The target was a nuclear transport factor 2 family protein from Bacillaceae.

Target sequence: MKVSNVSNLVRQYFTAYETKNKKTLDVLLSENFQFNSPVDDHINKKAYLQRCWPSSKHIQAYDIQNLLADGNEAVIRYECWLKSGTSYRNMEYFKIVGDKIEEIDVYFGYDLRKEFFSSAEGGNDG

Starting minibinder sequence: GKKEEEIKEFAKYWAQRVEQAQKNLPPEDFEAIMRQFEKIAKKYGLEEAFEEAKKDLGNFEKFLEELKKKIPGLEDELIIILNR

Folding the sequences together gives this model.
């Protein structure tokens, strides 16, 4: 599998979120797909689409800062901008099998033990 | 109305996301999230709603409904801590 094909699949995944294209996402994900994050660990494709996909409606754009592919694997560093104007940063691992995404592992770019609601408490959103 | 239905759908979805976080996060991390909910509940006069919310998922849905009404931008904070 060529490195450019792996990078293209990963970019298509994020584009599907930006364009709210669930059908494209469904095609990109393997039937054996596994998703891992601190909140949704070891979930299959059906659970992922049910639990995780709905948040896509709030995403404005992904600013991809690095996309590094080797063999059938990739890691990405990005900033996600929400329609409200706020953002967060994550790193993710991707494994490709055939022409489909087989696994995504998400690593949150923030500490869950830190105060997250400070912007809401201070009225920073208003 | 449509706005009220959107708030109920919001609360149902995010209460389920909080439940998943409770199951999967280390207890200390989940407790930190709950302490943040407690702080914001205090700020907006929803302390009793939050105390009831800690008892079951249905009460958490009602708490999130009230919180969303007071904080229109609430979902962005939830997305950051509970994203996919």
């Amino acid at each position: 599998m060529k490195v450019s094909n792996v990078s293209n699949l990963v970019r298509q995944y994020f584009t599907a979120y930006e364009t709210k294209n669930k059908k494209t996402l469904d095609v990109l994900l393997s039937e054996n797909f596994q998703f891992n994050s601190p909140v949704d660990d070891h979930i299959n494709k059906k659970a992922y689409l049910q639990r995780c996909w709905p948040s896509s409606k709030h995403i404005q754009a992904y600013d991809i800062q690095n996309l590094l592919a080797d063999g059938n694997e990739a890691v990405i560093r990005y900033e996600c901008w929400l329609k409200s104007g706020t953002s967060y940063r994550n790193m993710e691992y991707f494994k490709i099998v055939g022409d489909k995404i087989e696994e995504i592992d998400v690593y949150f770019g923030y500490d869950l033990r830190k105060e997250f609601f400070s912007s809401a408490e201070g009225g920073n959103d208003g | 109305g449509k706005k009220e239905e959107e708030i109920k759908e919001f609360a149902k979805y995010w209460a389920q996301r909080v439940e998943q976080a409770q199951k999967n996060l280390p207890p200390e991390d989940f407790e930190a999230i709950m302490r943040q909910f407690e702080k914001i509940a205090k700020k907006y006069g929803l302390e009793e709603a939050f105390e009831e919310a800690k008892k079951d998922l249905g009460n958490f849905e009602k708490f999130l409904e009230e919180l969303k009404k007071k904080i229109p931008g609430l979902e962005d904070e939830l997305i950051i801590i509970l994203n996919r």

All structures and binding changes described here are computational predictions, not experimental observations.

## Variant 1

Y13→F, E28→Y and Q36→F were introduced together. Binder Y13 (helix 1) had hydrogen-bonded to the target's R51 backbone and touched P54. In helix 2, E28 had grazed target R113, and Q36 had hydrogen-bonded to the backbone of target K114, F116 and F117.

Computed binding was essentially unchanged, and the starting design remained the current lead. The binder shifted, with F13 against target R51 and P54, Y28 against R113 and F36 against F116. New packing may have offset the lost hydrogen bonds.

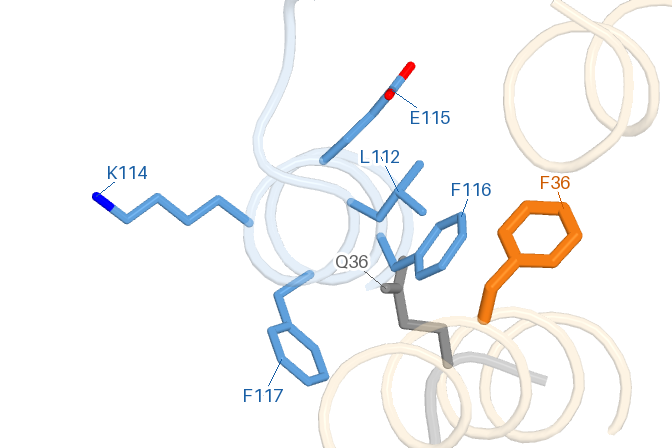
Q36→F near target K114, F116 and F117, with the old side chain gray, the new one orange and target residues blue. Throughout, dashed lines are the polar contacts of just the one model drawn; only those that persist from model to model count as bonds in the text.

## Variant 2

E77→F replaced a helix 5 glutamate that had touched target F117 and hydrogen-bonded to S119. The mutation was predicted to stabilize the complex, and this variant became the current lead. The new ring lay against target F116 and F117, an aromatic pair that probably suited a hydrophobic partner better than a carboxylate.

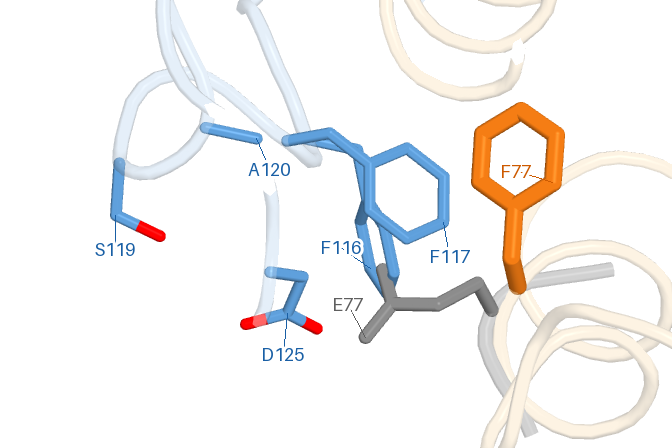
E77→F with target F116, F117 and S119.

## Variant 3

R84→D reversed the side-chain charge at the binder's C-terminus. In the current lead, the arginine had rested against target Y88, N90, F108 and Y110, hydrogen-bonding to N90 and the R89 backbone.

The variant was inferior by the score and was dropped. D84 instead touched target F35 and hydrogen-bonded to S37, close to D40. Lost aromatic packing and repulsion from D40 were plausible causes.

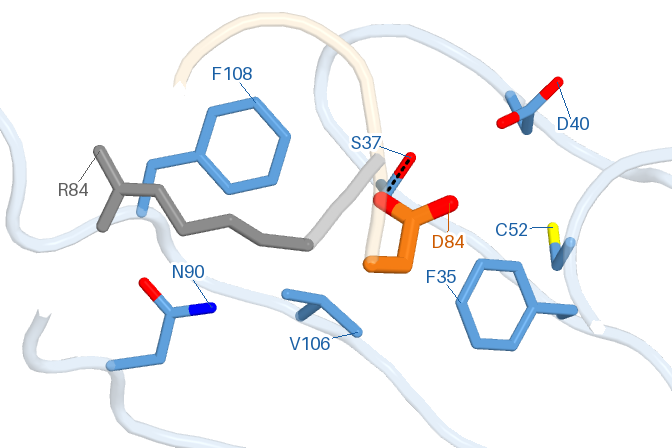
R84→D with target F35, S37, D40 and N90.

## Variant 4

This variant combined N24→F, E28→D and I79→R. Binder N24 (helix 1) had touched target V39 and hydrogen-bonded to its backbone, E28 had formed a salt bridge with target R113, and I79 (helix 5) had contacted target H58 and L82.

Computed binding fell sharply, and the current lead was retained. No reliable bound arrangement emerged, so contacts could not explain the drop, and no single mutation could be blamed.

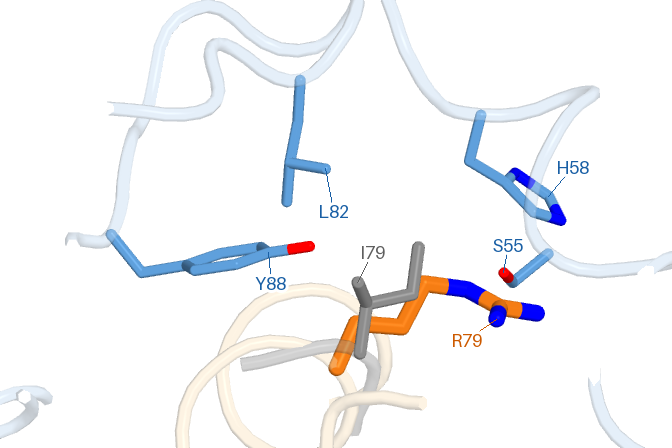
I79→R with target H58 and L82.

## Variant 5

R84→Q put a neutral amide in place of the terminal arginine that had lain against target Y88, N90, F108 and Y110. The variant was expected to be a stronger binder and became the current lead.

Q84 preserved the contacts with Y88, N90 and F108 and hydrogen-bonded to the target's G109 backbone. Together with the aspartate result, this suggested a site better suited to an uncharged polar group than to either charge.

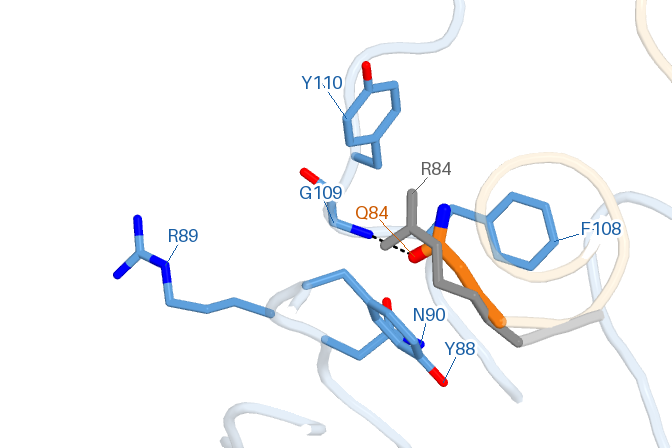
R84→Q with target Y88, N90, F108 and G109.

## Variant 6

R17→D, Q36→R and F77→A altered three helices. Binder R17 (helix 1) had formed a salt bridge with target D40, Q36 had hydrogen-bonded to the target backbone at L112, K114 and F116, and F77 had covered target F116 and F117.

The variant was far inferior by the score and was discarded. It could not be placed on the target with confidence. Repulsion from D40, disrupted hydrogen bonds and removal of the ring were all possible contributors.

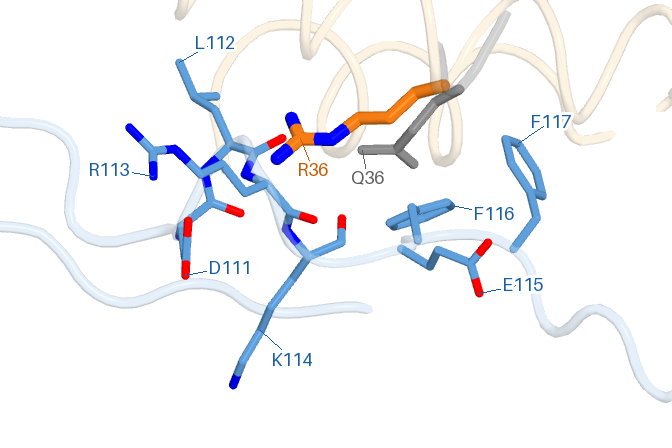
Q36→R near target L112 through F117, with the variant overlaid on the current lead's pose.

## Variant 7

N83→L changed a residue in the binder's C-terminal tail that had touched target S55. The mutation was predicted to destabilize the complex greatly and was not kept.

L83 contacted target C52 and S55, but neighboring binder Q84 lost its packing against target N90 and F108. The leucine may have pulled the tail out of position.

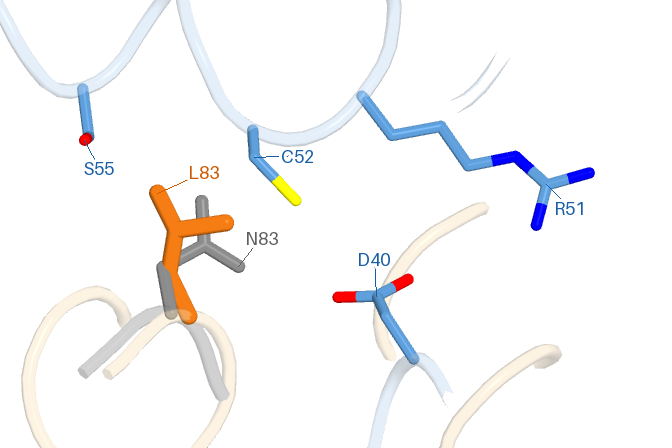
N83→L with target C52 and S55.

## Variant 8

L25→N was made in the loop following helix 1, where the leucine had nestled among target P38, V39 and L112. Computed binding went down steeply, and the leucine was retained.

The prediction gave no dependable pose from which to read new contacts. Because this mutation stood alone, a reasonable inference was that the nonpolar patch needed a hydrophobic partner, which an amide of similar size could not replace.

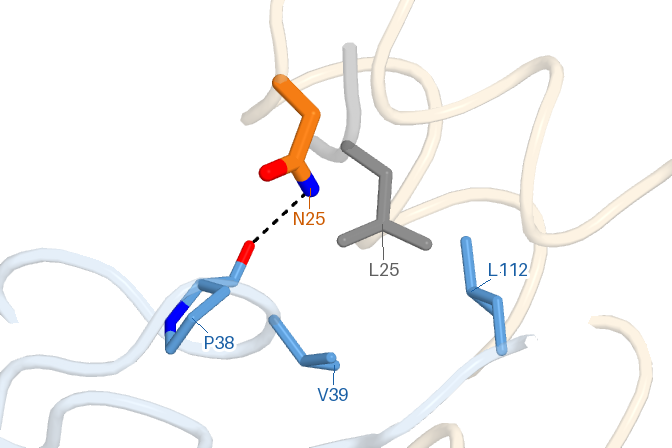
L25→N with target P38, V39 and L112.

## Variant 9

Q20→E, N24→M and F77→R were tested together. Binder Q20 and N24 had both touched target V39 from helix 1, with N24 also hydrogen-bonding to its backbone. F77 had lain against target F116 and F117.

The variant was expected to be a much weaker binder and was set aside. E20 formed a salt bridge with target R51 but approached the like-charged D40. M24 touched target V39 and D41 without the hydrogen bond, and R77 contacted target F117 and A120 but not F116. Any of these trades may have been costly.

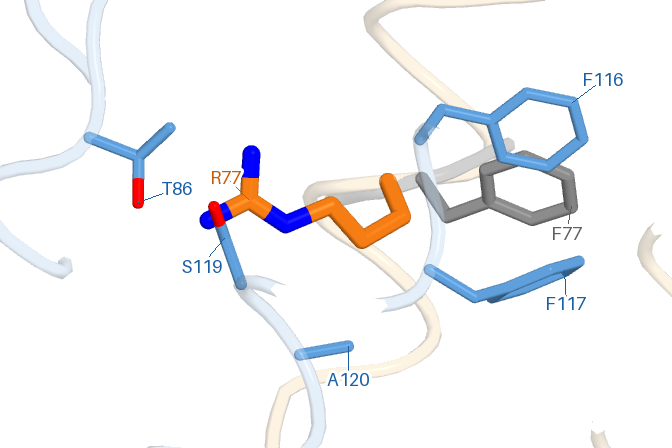
F77→R with target F116, F117 and A120.

## Variant 10

The mutations were I40→L, I71→V and E75→M. Binder I40 (helix 2) and I71 (a loop) had both touched target F117, while E75 (helix 5) had contacted and hydrogen-bonded to target H58.

The variant was superior by the score and became the current lead. L40 and V71 still met F117, and M75 lay against H58 without a hydrogen bond. A better nonpolar fit was possible, but the largely unchanged contacts did not reveal which mutation helped.

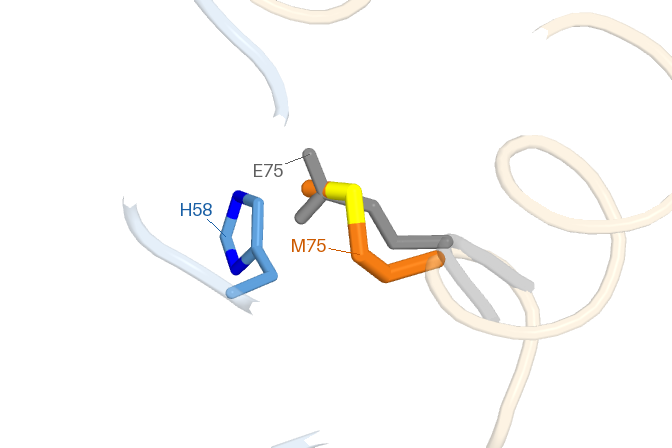
E75→M with target H58.

## Variant 11

I79→V shortened the binder side chain that had rested on target H58 and L82. Computed binding stayed about level, and the current lead kept isoleucine. Valine reached both partners, suggesting that the extra carbon contributed little.

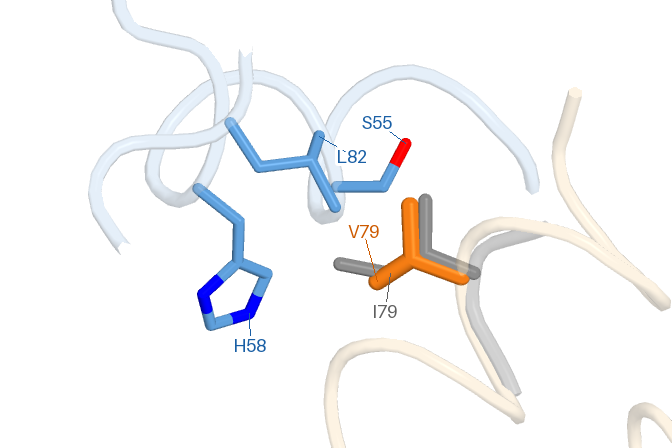
I79→V with target S55, H58 and L82.

## Variant 12

Q84→K replaced the terminal glutamine, which had contacted target Y88, N90 and F108 and hydrogen-bonded to the backbone of G109 and Y110. The variant was expected to be a weaker binder and was not carried forward.

Lysine maintained the packing but lost those hydrogen bonds. Glutamine's advantage probably lay in its neutral amide, which can both donate and accept them.

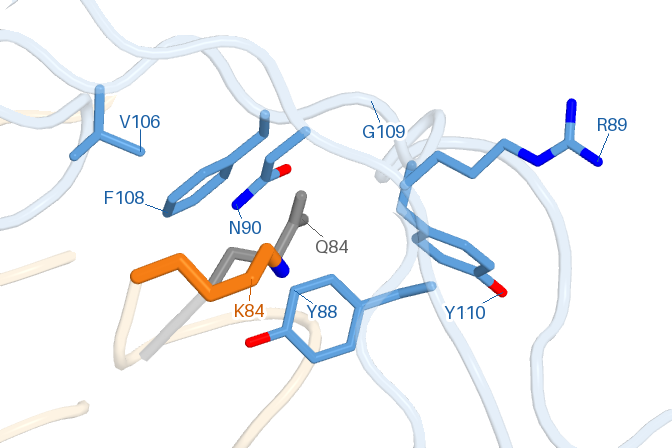
Q84→K with target Y88, F108, G109 and Y110.

## Variant 13

E28→R, K39→L and L82→F were combined. In helix 2, binder E28 and K39 had formed salt bridges with target R113 and E115, respectively. Binder L82 (helix 5) had only brushed target V39 and F108.

The combination was predicted to destabilize the complex severely and was rejected. R28 placed a positive charge near R113, L39 made no persistent target contact, and F82 touched target V39. Losing both salt bridges likely mattered, although the effects were not separated.

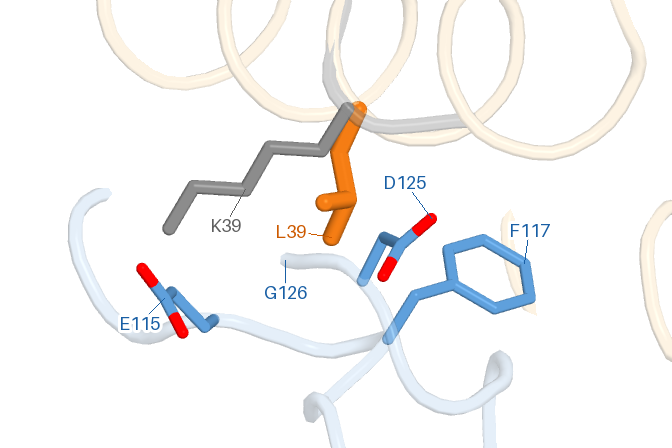
K39→L with target E115 and F117.

## Variant 14

D29→N neutralized a helix 2 residue that had touched target L112. Computed binding went down, so the aspartate stayed.

N29 still touched L112, while binder Q84 lost its hydrogen bond to the target's Y110 backbone. The local contacts did not explain the decline. Weaker attraction to target R113, which had paired with D29 in the starting design, was one possibility.

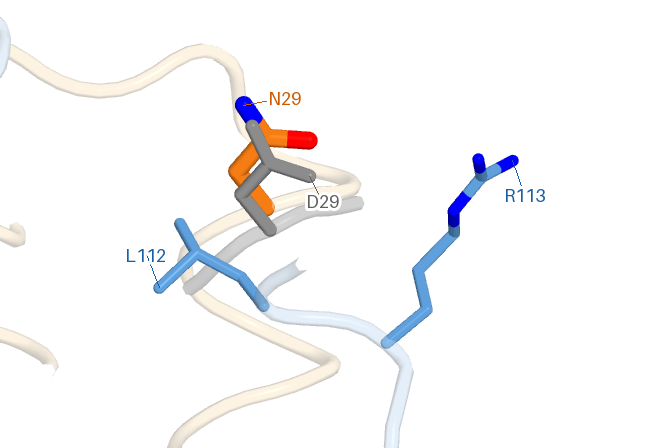
D29→N with target L112 and R113.

## Variant 15

This variant carried R17→F, E28→N and F77→M. Binder R17 and E28 had formed salt bridges with target D40 and R113, respectively, and F77 had contacted target F116 and F117.

It was far inferior by the score and was not adopted. F17 leaned on target R51, N28 had no lasting target contact, and M77 reached only F116. The lost charge pairs and reduced aromatic packing may each have contributed.

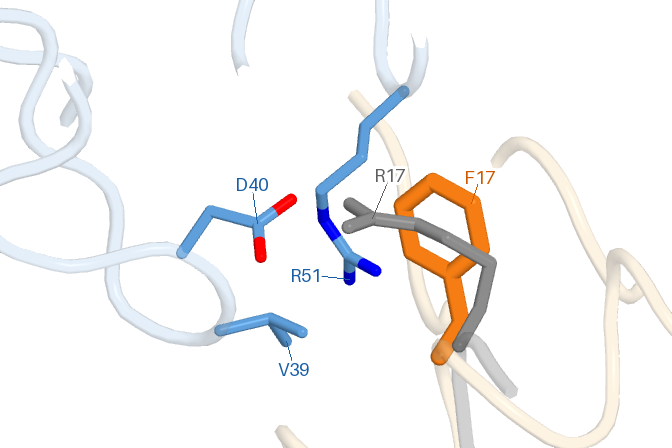
R17→F with target V39, D40 and R51.

## Variant 16

E28→Y, A32→E and I81→V were made together. Binder E28 had paired with target R113, A32 (helix 2) had sat against that same arginine, and I81 (helix 5) had touched target L112.

The variant was expected to be a far weaker binder, and the current lead stood. No trustworthy pose was available to explain the loss. E28→Y had been tolerated in variant 1, which cast some suspicion on the other two mutations, although the surrounding sequence differed.

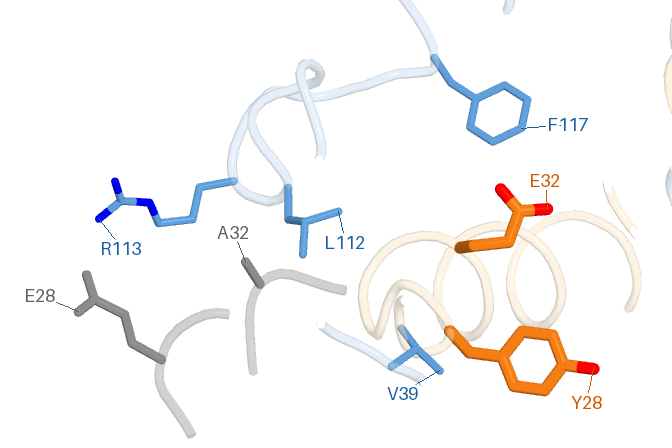
E28→Y and A32→E near target L112 and R113, with the variant overlaid on the current lead's pose.

## Final design and target preferences

Variant 10 was the best design overall, with computed binding far above that of the start and a confidently predicted interface. It carried I40→L, I71→V, E75→M, E77→F and R84→Q.

Final sequence: GKKEEEIKEFAKYWAQRVEQAQKNLPPEDFEAIMRQFEKLAKKYGLEEAFEEAKKDLGNFEKFLEELKKKVPGLMDFLIIILNQ

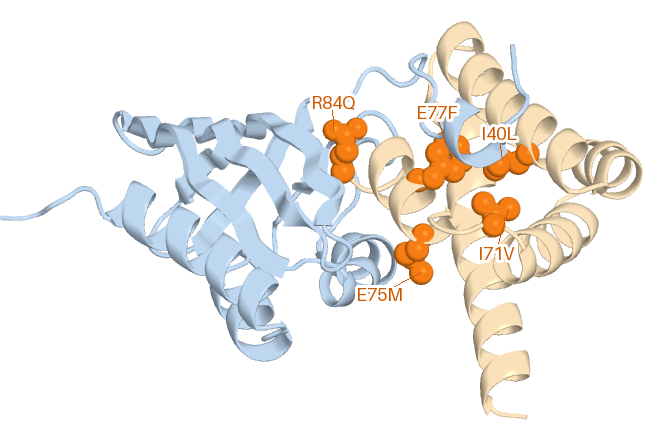
The final complex, with the target pale blue, the binder pale orange and side chains that differ from the start as orange spheres.

Single mutations gave the clearest guidance. The predictions favored phenylalanine at binder position 77 against target F116 and F117, and hydrophobic leucine at 25 against target P38, V39 and L112. At 84, they favored a neutral amide that hydrogen-bonded to the target backbone at G109 and Y110. Asparagine was preferred over leucine at 83, and aspartate over asparagine at 29. Either isoleucine or valine served at 79.

Combined mutations gave less certain support for nonpolar residues at binder positions 40 and 71 beside target F117, and at 75 beside target H58. They were also consistent with keeping binder N24 and Q36 for hydrogen bonds to the target backbone, and binder R17, E28 and K39 for salt bridges with target D40, R113 and E115, respectively.

Overall, the predictions favored avoiding polar replacements at the hydrophobic anchors, charged side chains at position 84, and like charges facing target D40 or R113.